# Side-chain changes in a minibinder against a FeoA-like protein

Target, a ferrous iron transporter FeoA-like domain-containing protein from Lactobacillaceae: MQLLSDNAYRSQFTVRTMDQIDELTTRQLHNLGIQTGSLINVVRFYPFHGPVVIQVDQQRIALRYRIYQQLVGGH

Starting design, a 77-residue minibinder: VDESEREVAEILRLLASSLLSGKKVKTPEEIIELFFDLAAARGGNPNVREMSPAVQRVFDKLVEYLEFLEEEEKRKQ

Predicted structure:
Amino acid sequence: MQLLSDNAYRSQFTVRTMDQIDELTTRQLHNLGIQTGSLINVVRFYPFHGPVVIQVDQQRIALRYRIYQQLVGGH
Amino acid sequence: VDESEREVAEILRLLASSLLSGKKVKTPEEIIELFFDLAAARGGNPNVREMSPAVQRVFDKLVEYLEFLEEEEKRKQ
Repeated sequence: MQLLSDNAYRSQFTVRTMDQIDELTTRQLHNLGIQTGSLINVVRFYPFHGPVVIQVDQQRIALRYRIYQQLVGGH
Repeated sequence: VDESEREVAEILRLLASSLLSGKKVKTPEEIIELFFDLAAARGGNPNVREMSPAVQRVFDKLVEYLEFLEEEEKRKQ
């Protein structure tokens, strides 16, 4: 049995919902190929609730921390 | 590249001006939000934005500095 929840630094997360994301941001994420169910590679989690930097193809995209929270849990 | 250097210089200038002229001491979280907002305000959506390598390098150094300051506060107690 593997405890996946204790791997806070696994460098990935799955998009669980986009229901709370504003229209402009949703559109931009969709243009990057990101939708509910997408598995996202994280380059860096910054301290102090700073942005979450993800890797999309060869681009590094900064997600505001609030957006990251909405994508992973919707709460 | 020249665009990235100008972007970084302007962001740093604006950040310094905001921090020095503010009446309230900002927390590390507030400083990081301000830096990112200033970087994002130069074009696009603050919620999702591509970061140039130059901006990212400076942002990383800012974060390291803020972590250092927080650790120093803990040691002085």

The site centred on the target's Arg60–Arg64 segment, whose backbone paired with a short binder strand and its flanking loops. On one side lay a target helix bearing Leu24, Thr25, Gln28 and Leu29. On the other, the target's Tyr46, Pro47, Phe48 and Pro51 offered a largely hydrophobic surface to the binder's second and third helices. All structures and binding outcomes described here were computed, not measured.

1. E50D+D60V ranked far lower than the starting design, which remained the running best. In the binder's third helix, Asp60 had formed a salt bridge with target Arg44 and a hydrogen bond with target Tyr46, whereas the strand residue Glu50 had only grazed the site. Valine can make neither bond, but the mutant could not be placed reliably, and neither mutation was tested alone.

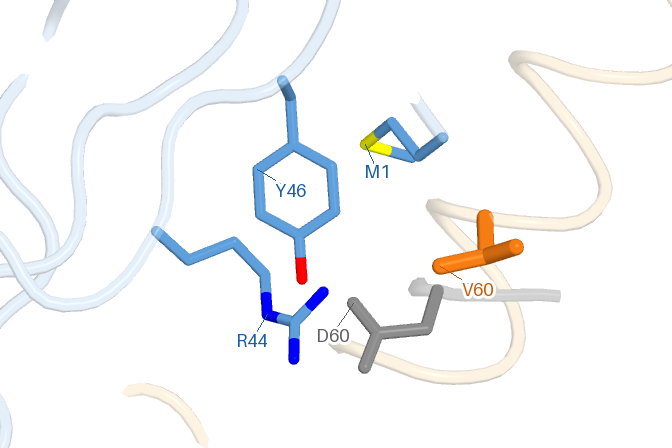
D60V beside target Arg44 and Tyr46, with the old side chain gray, the new one orange and target residues blue. Only one of the repeated predictions is pictured each time, with dashes for its possible hydrogen bonds; some don't hold up in repeat predictions, and the text doesn't count them.

2. E33D left predicted affinity about the same and was not kept. The shorter acid in the binder's second helix still formed the salt bridge with target Arg64, suggesting that either length could serve.

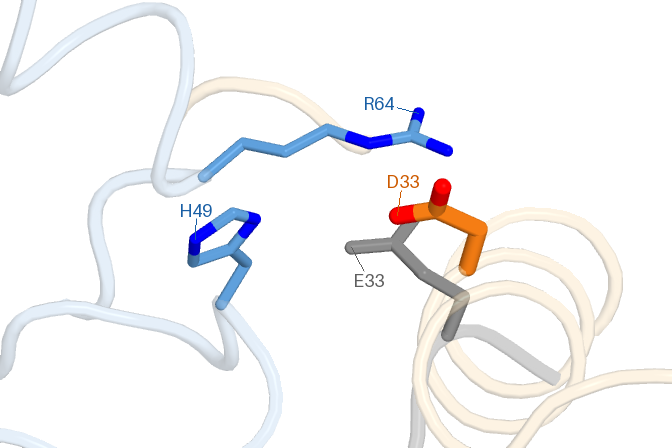
E33D with target His49 and Arg64.

3. N47R was predicted to bind worse than the running best. The binder's loop residue Asn47 had hydrogen-bonded to target Asp22 and Thr25. Arginine formed a salt bridge with Asp22 and kept the backbone bond to target Arg64, but binder positions 45, 47 and 48 all lost interactions with Thr25. The new charge pair apparently could not replace a compact polar fit.

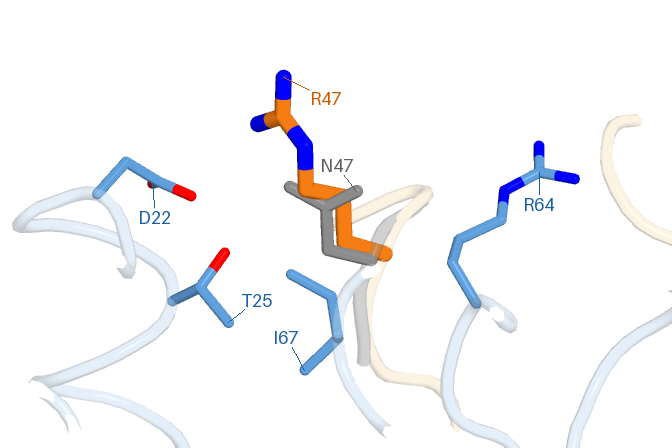
N47R among target Asp22, Thr25, Arg64 and Ile67.

4. N47M also ranked lower. Methionine rested against target Thr25 without any of the asparagine's hydrogen bonds, and nearby binder Asn45 lost its own. A nonpolar side chain here seemed to unsettle the whole loop.

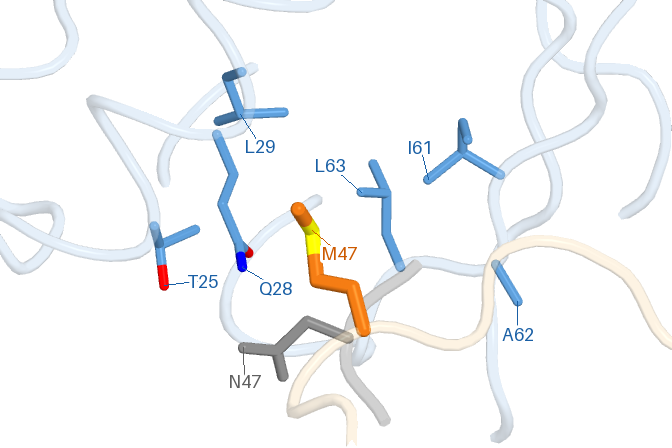
N47M near target Thr25, Gln28 and Leu29, with the old binder overlaid on the new pose.

5. E50P+V63A ranked higher and became the running best. Proline in the binder's strand, like the glutamate before it, hardly met the target. Alanine in the third helix kept contact with target Pro47 but not Tyr46, while binder Met51 gained contacts with target Val53 and Ile61. Proline may have stiffened the backbone usefully, although the two contributions could not be separated.

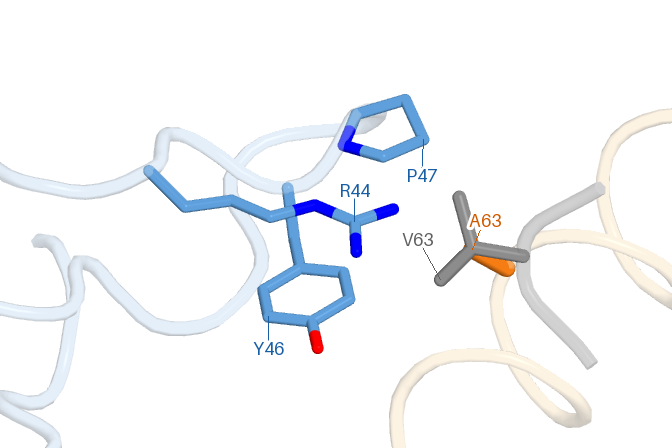
V63A with target Arg44, Tyr46 and Pro47.

6. With E29M+N45L, predicted affinity was far lower. Methionine in the binder's second helix lay against target Phe48 as glutamate had, but leucine in the loop gave up asparagine's hydrogen bonds to target Thr25 and Gln28. The salt bridge from binder Glu33 to target Arg64 also disappeared. These polar losses may explain the fall, which could not be assigned to one mutation.

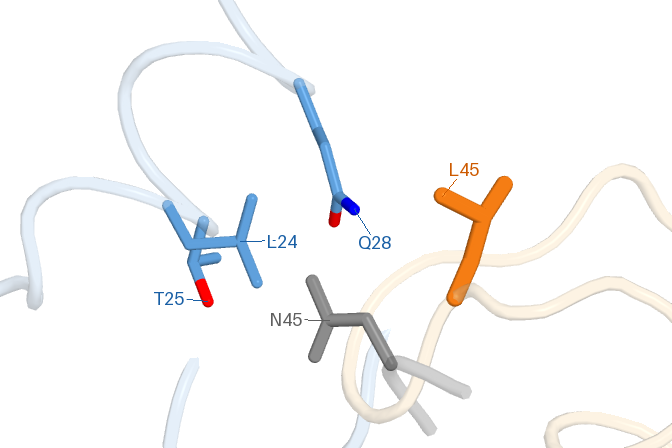
N45L beside target Leu24, Thr25 and Gln28.

7. F36L was expected to be a much weaker binder. From the binder's second helix, Phe36 had touched both Pro51 and Arg64 of the target, whereas leucine reached only Pro51. Binder Arg49 also came close to the similarly charged Arg64. The broad aromatic ring was probably needed to span this part of the site.

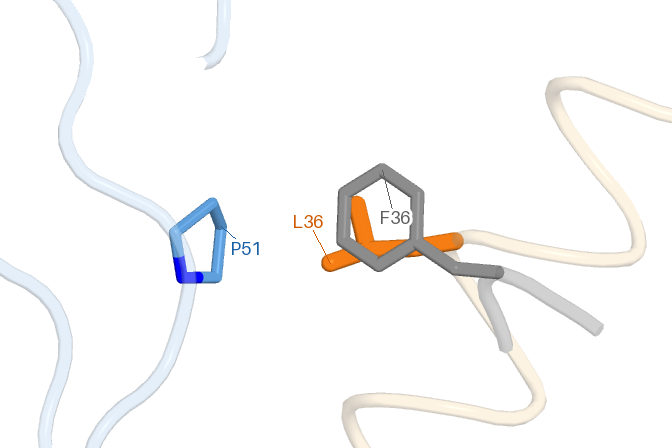
F36L beside target Pro51, with the old binder overlaid on the new pose.

8. M51A was predicted to bind better and was carried forward. Alanine in this binder loop retained the backbone bond to target Arg60 and the packing against target Arg60, Ile61 and Ala62. Binder Gln56 took over the contact with target Val53 and gained a hydrogen bond to Arg60, suggesting that removing bulk had made room for it.

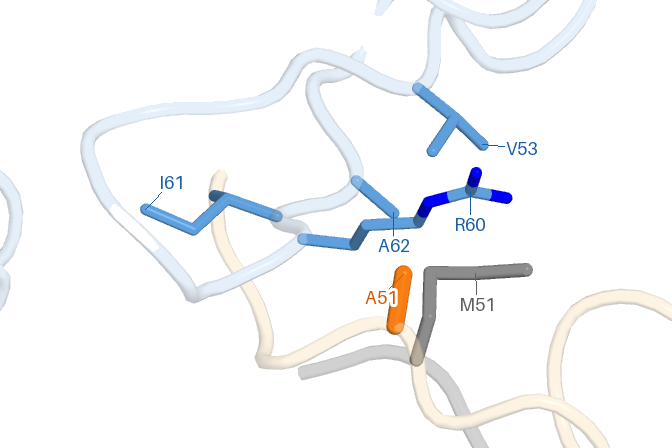
M51A among target Val53, Arg60, Ile61 and Ala62.

9. I32M ranked far lower than the new running best. Methionine in the binder's second helix kept isoleucine's contact with target Gly50 and added target Tyr46, while binder Gln56 lost touch with target Val53. These modest changes did not explain so large a drop.

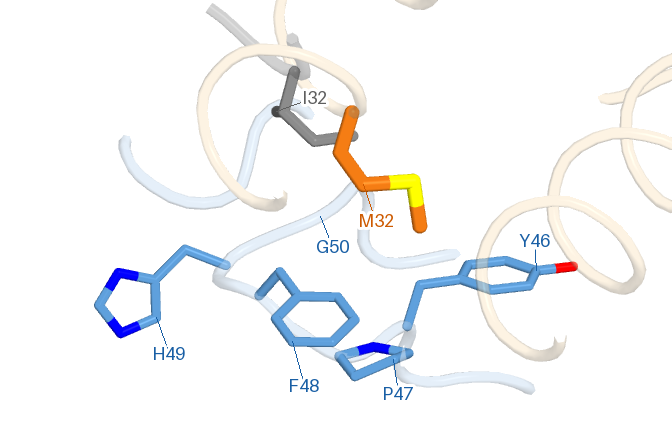
I32M beside the target stretch from Tyr46 to Gly50.

10. I32Y lowered predicted affinity. Tyrosine hydrogen-bonded to the backbone of target Pro47 and spread across target Phe48 to Pro51, where isoleucine had met only Gly50. Both replacements thus added contacts yet fared worse, perhaps because the compact, branched isoleucine fitted this space better.

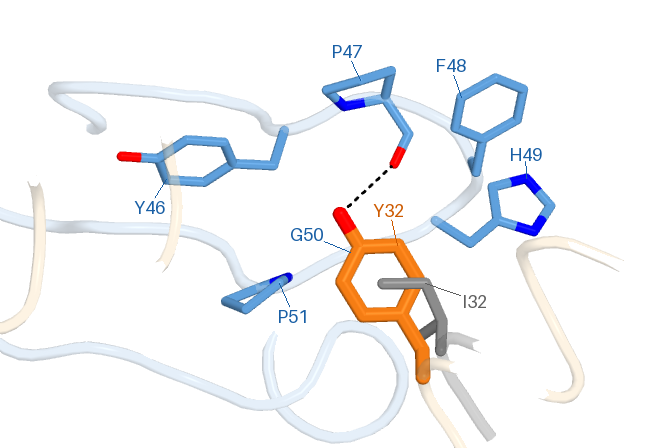
I32Y beside the target stretch from Tyr46 to Pro51.

11. N47G was expected to be a weaker binder. Glycine preserved the backbone bond to target Arg64 but had no side chain to bond with target Thr25 or cover target Ile67. It may also have made the binder's loop more flexible.

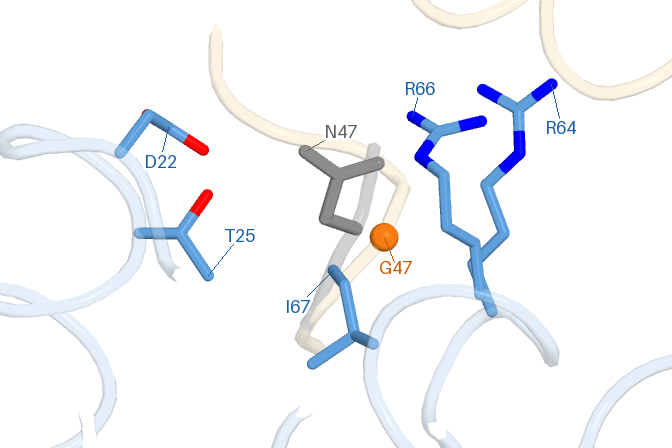
N47G with target Asp22, Thr25, Arg64, Arg66 and Ile67.

12. V48L raised predicted affinity and joined the running best. Valine on the binder's strand had contacted target Leu29 and Leu63, and leucine additionally reached target Thr25, Gln28 and Ile61. It apparently filled the space between the target's helix and strand more fully, outweighing the loss of binder Asn47's hydrogen bond to Thr25.

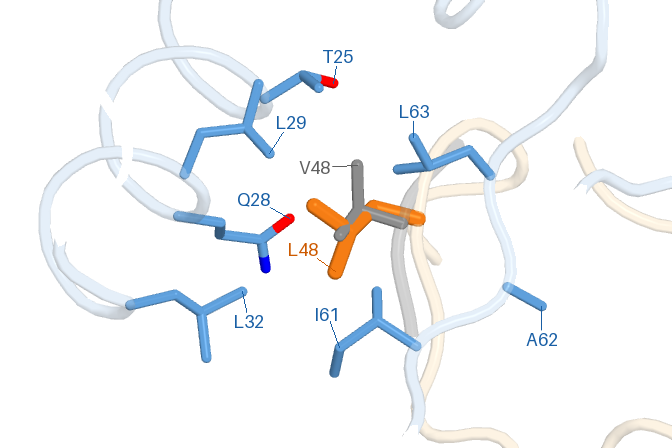
V48L among target Thr25, Gln28, Leu29, Ile61 and Leu63.

13. A51M, which reversed round 8, was predicted to bind far worse. Methionine kept the backbone bond to target Arg60 but lost alanine's contacts with target Val53 and Ile61, and binder Phe59 no longer reached target Ala62. Both rounds suggested that a small residue here let the surfaces settle together.

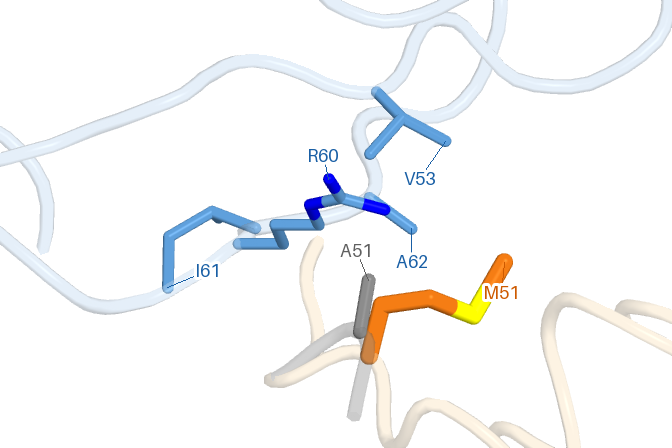
A51M with target Val53, Arg60, Ile61 and Ala62.

14. F59L+E67D, both in the binder's third helix, ranked far lower. Leucine still met target Tyr46 and Pro51 but fell short of target Ala62, while aspartate kept glutamate's contact with target Phe48. Loss of the aromatic ring was a plausible cause, though it was not tested separately.

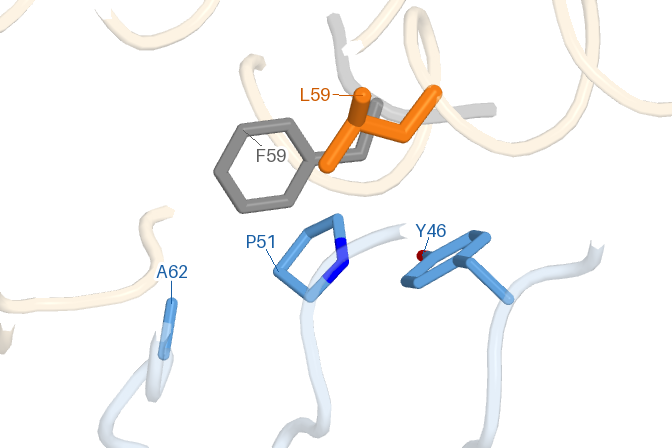
F59L beside target Tyr46, Pro51 and Ala62.

15. Predicted affinity for N45S+Q56A was much lower. Serine in the binder's loop kept the hydrogen bond to target Gln28 but lost the bond to target Thr25 and the contact with target Leu24. Alanine in the third helix kept a backbone bond to target Tyr46 but lost glutamine's bond to target Arg60. Either shortening, or both, could have been responsible.

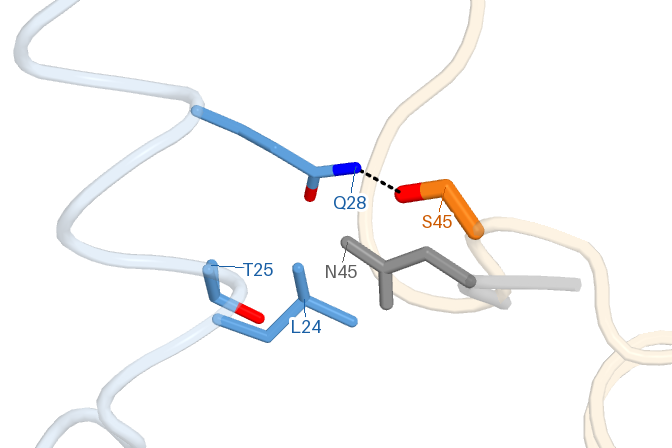
N45S with target Leu24, Thr25 and Gln28.

16. N47G, now in a binder carrying Leu48, was predicted to bind far worse. The hydrogen bond to target Asp22 and the packing against target Thr25 and Ile67 vanished. As in round 11, the surviving backbone bond to target Arg64 seemed insufficient.

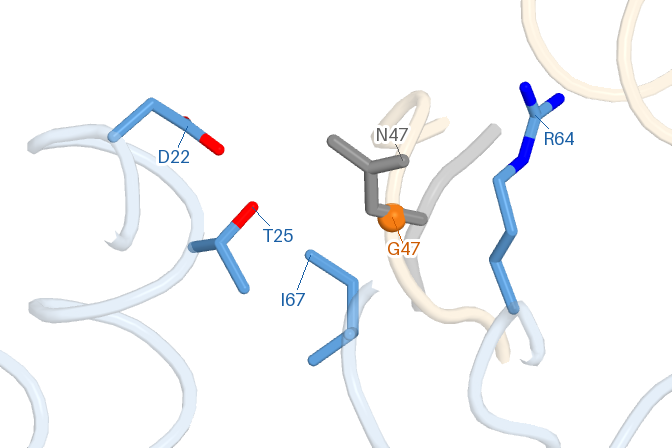
N47G among target Asp22, Thr25, Arg64 and Ile67.

17. E29D ranked about level with the running best and was not adopted. The shorter acid in the binder's second helix only brushed target Phe48, implying that glutamate's fuller contact had contributed little.

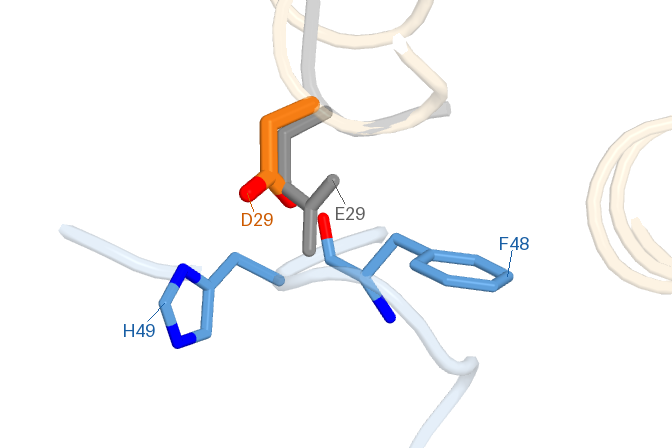
E29D beside target Phe48 and His49.

The best design overall carried V48L+E50P+M51A+V63A, ranked far higher than the starting design and had a confidently predicted interface.

Its sequence: VDESEREVAEILRLLASSLLSGKKVKTPEEIIELFFDLAAARGGNPNLRPASPAVQRVFDKLAEYLEFLEEEEKRKQ

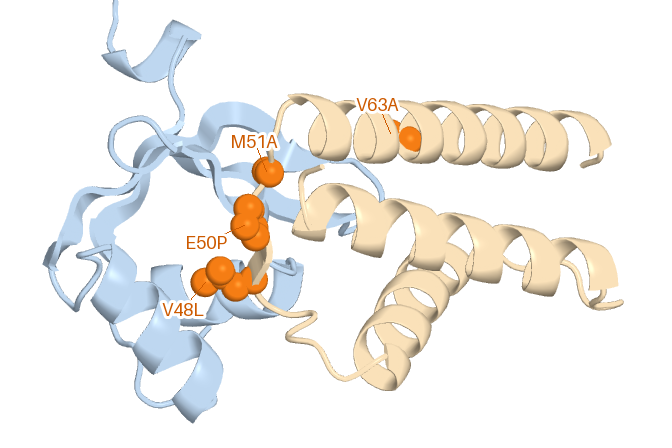
The final complex, with the target pale blue, the binder pale orange and side chains that differ from the start as orange spheres.

The predictions favored a binder whose positions 47, 49 and 51 paired with the backbone of target Arg64, Ala62 and Arg60. Along this stretch they preferred leucine at binder position 48, to fill the space by target Leu29 and Leu63, and a small alanine at 51. Asparagine at binder position 47 outranked arginine, methionine and glycine. In the binder's second helix, they favored aromatic Phe36 against target Pro51 and Arg64 and compact Ile32 against target Gly50, while accepting either acid at 29 and 33.

Paired mutations gave less certain support to the binder's Pro50 and Ala63, to its aromatic Phe59, and to its polar Asn45, Gln56 and Asp60. The changes to avoid, by these predictions, were added bulk at binder position 51, longer side chains at 32, loss of the ring at 36, and removal of the loop's hydrogen bonds around target Thr25.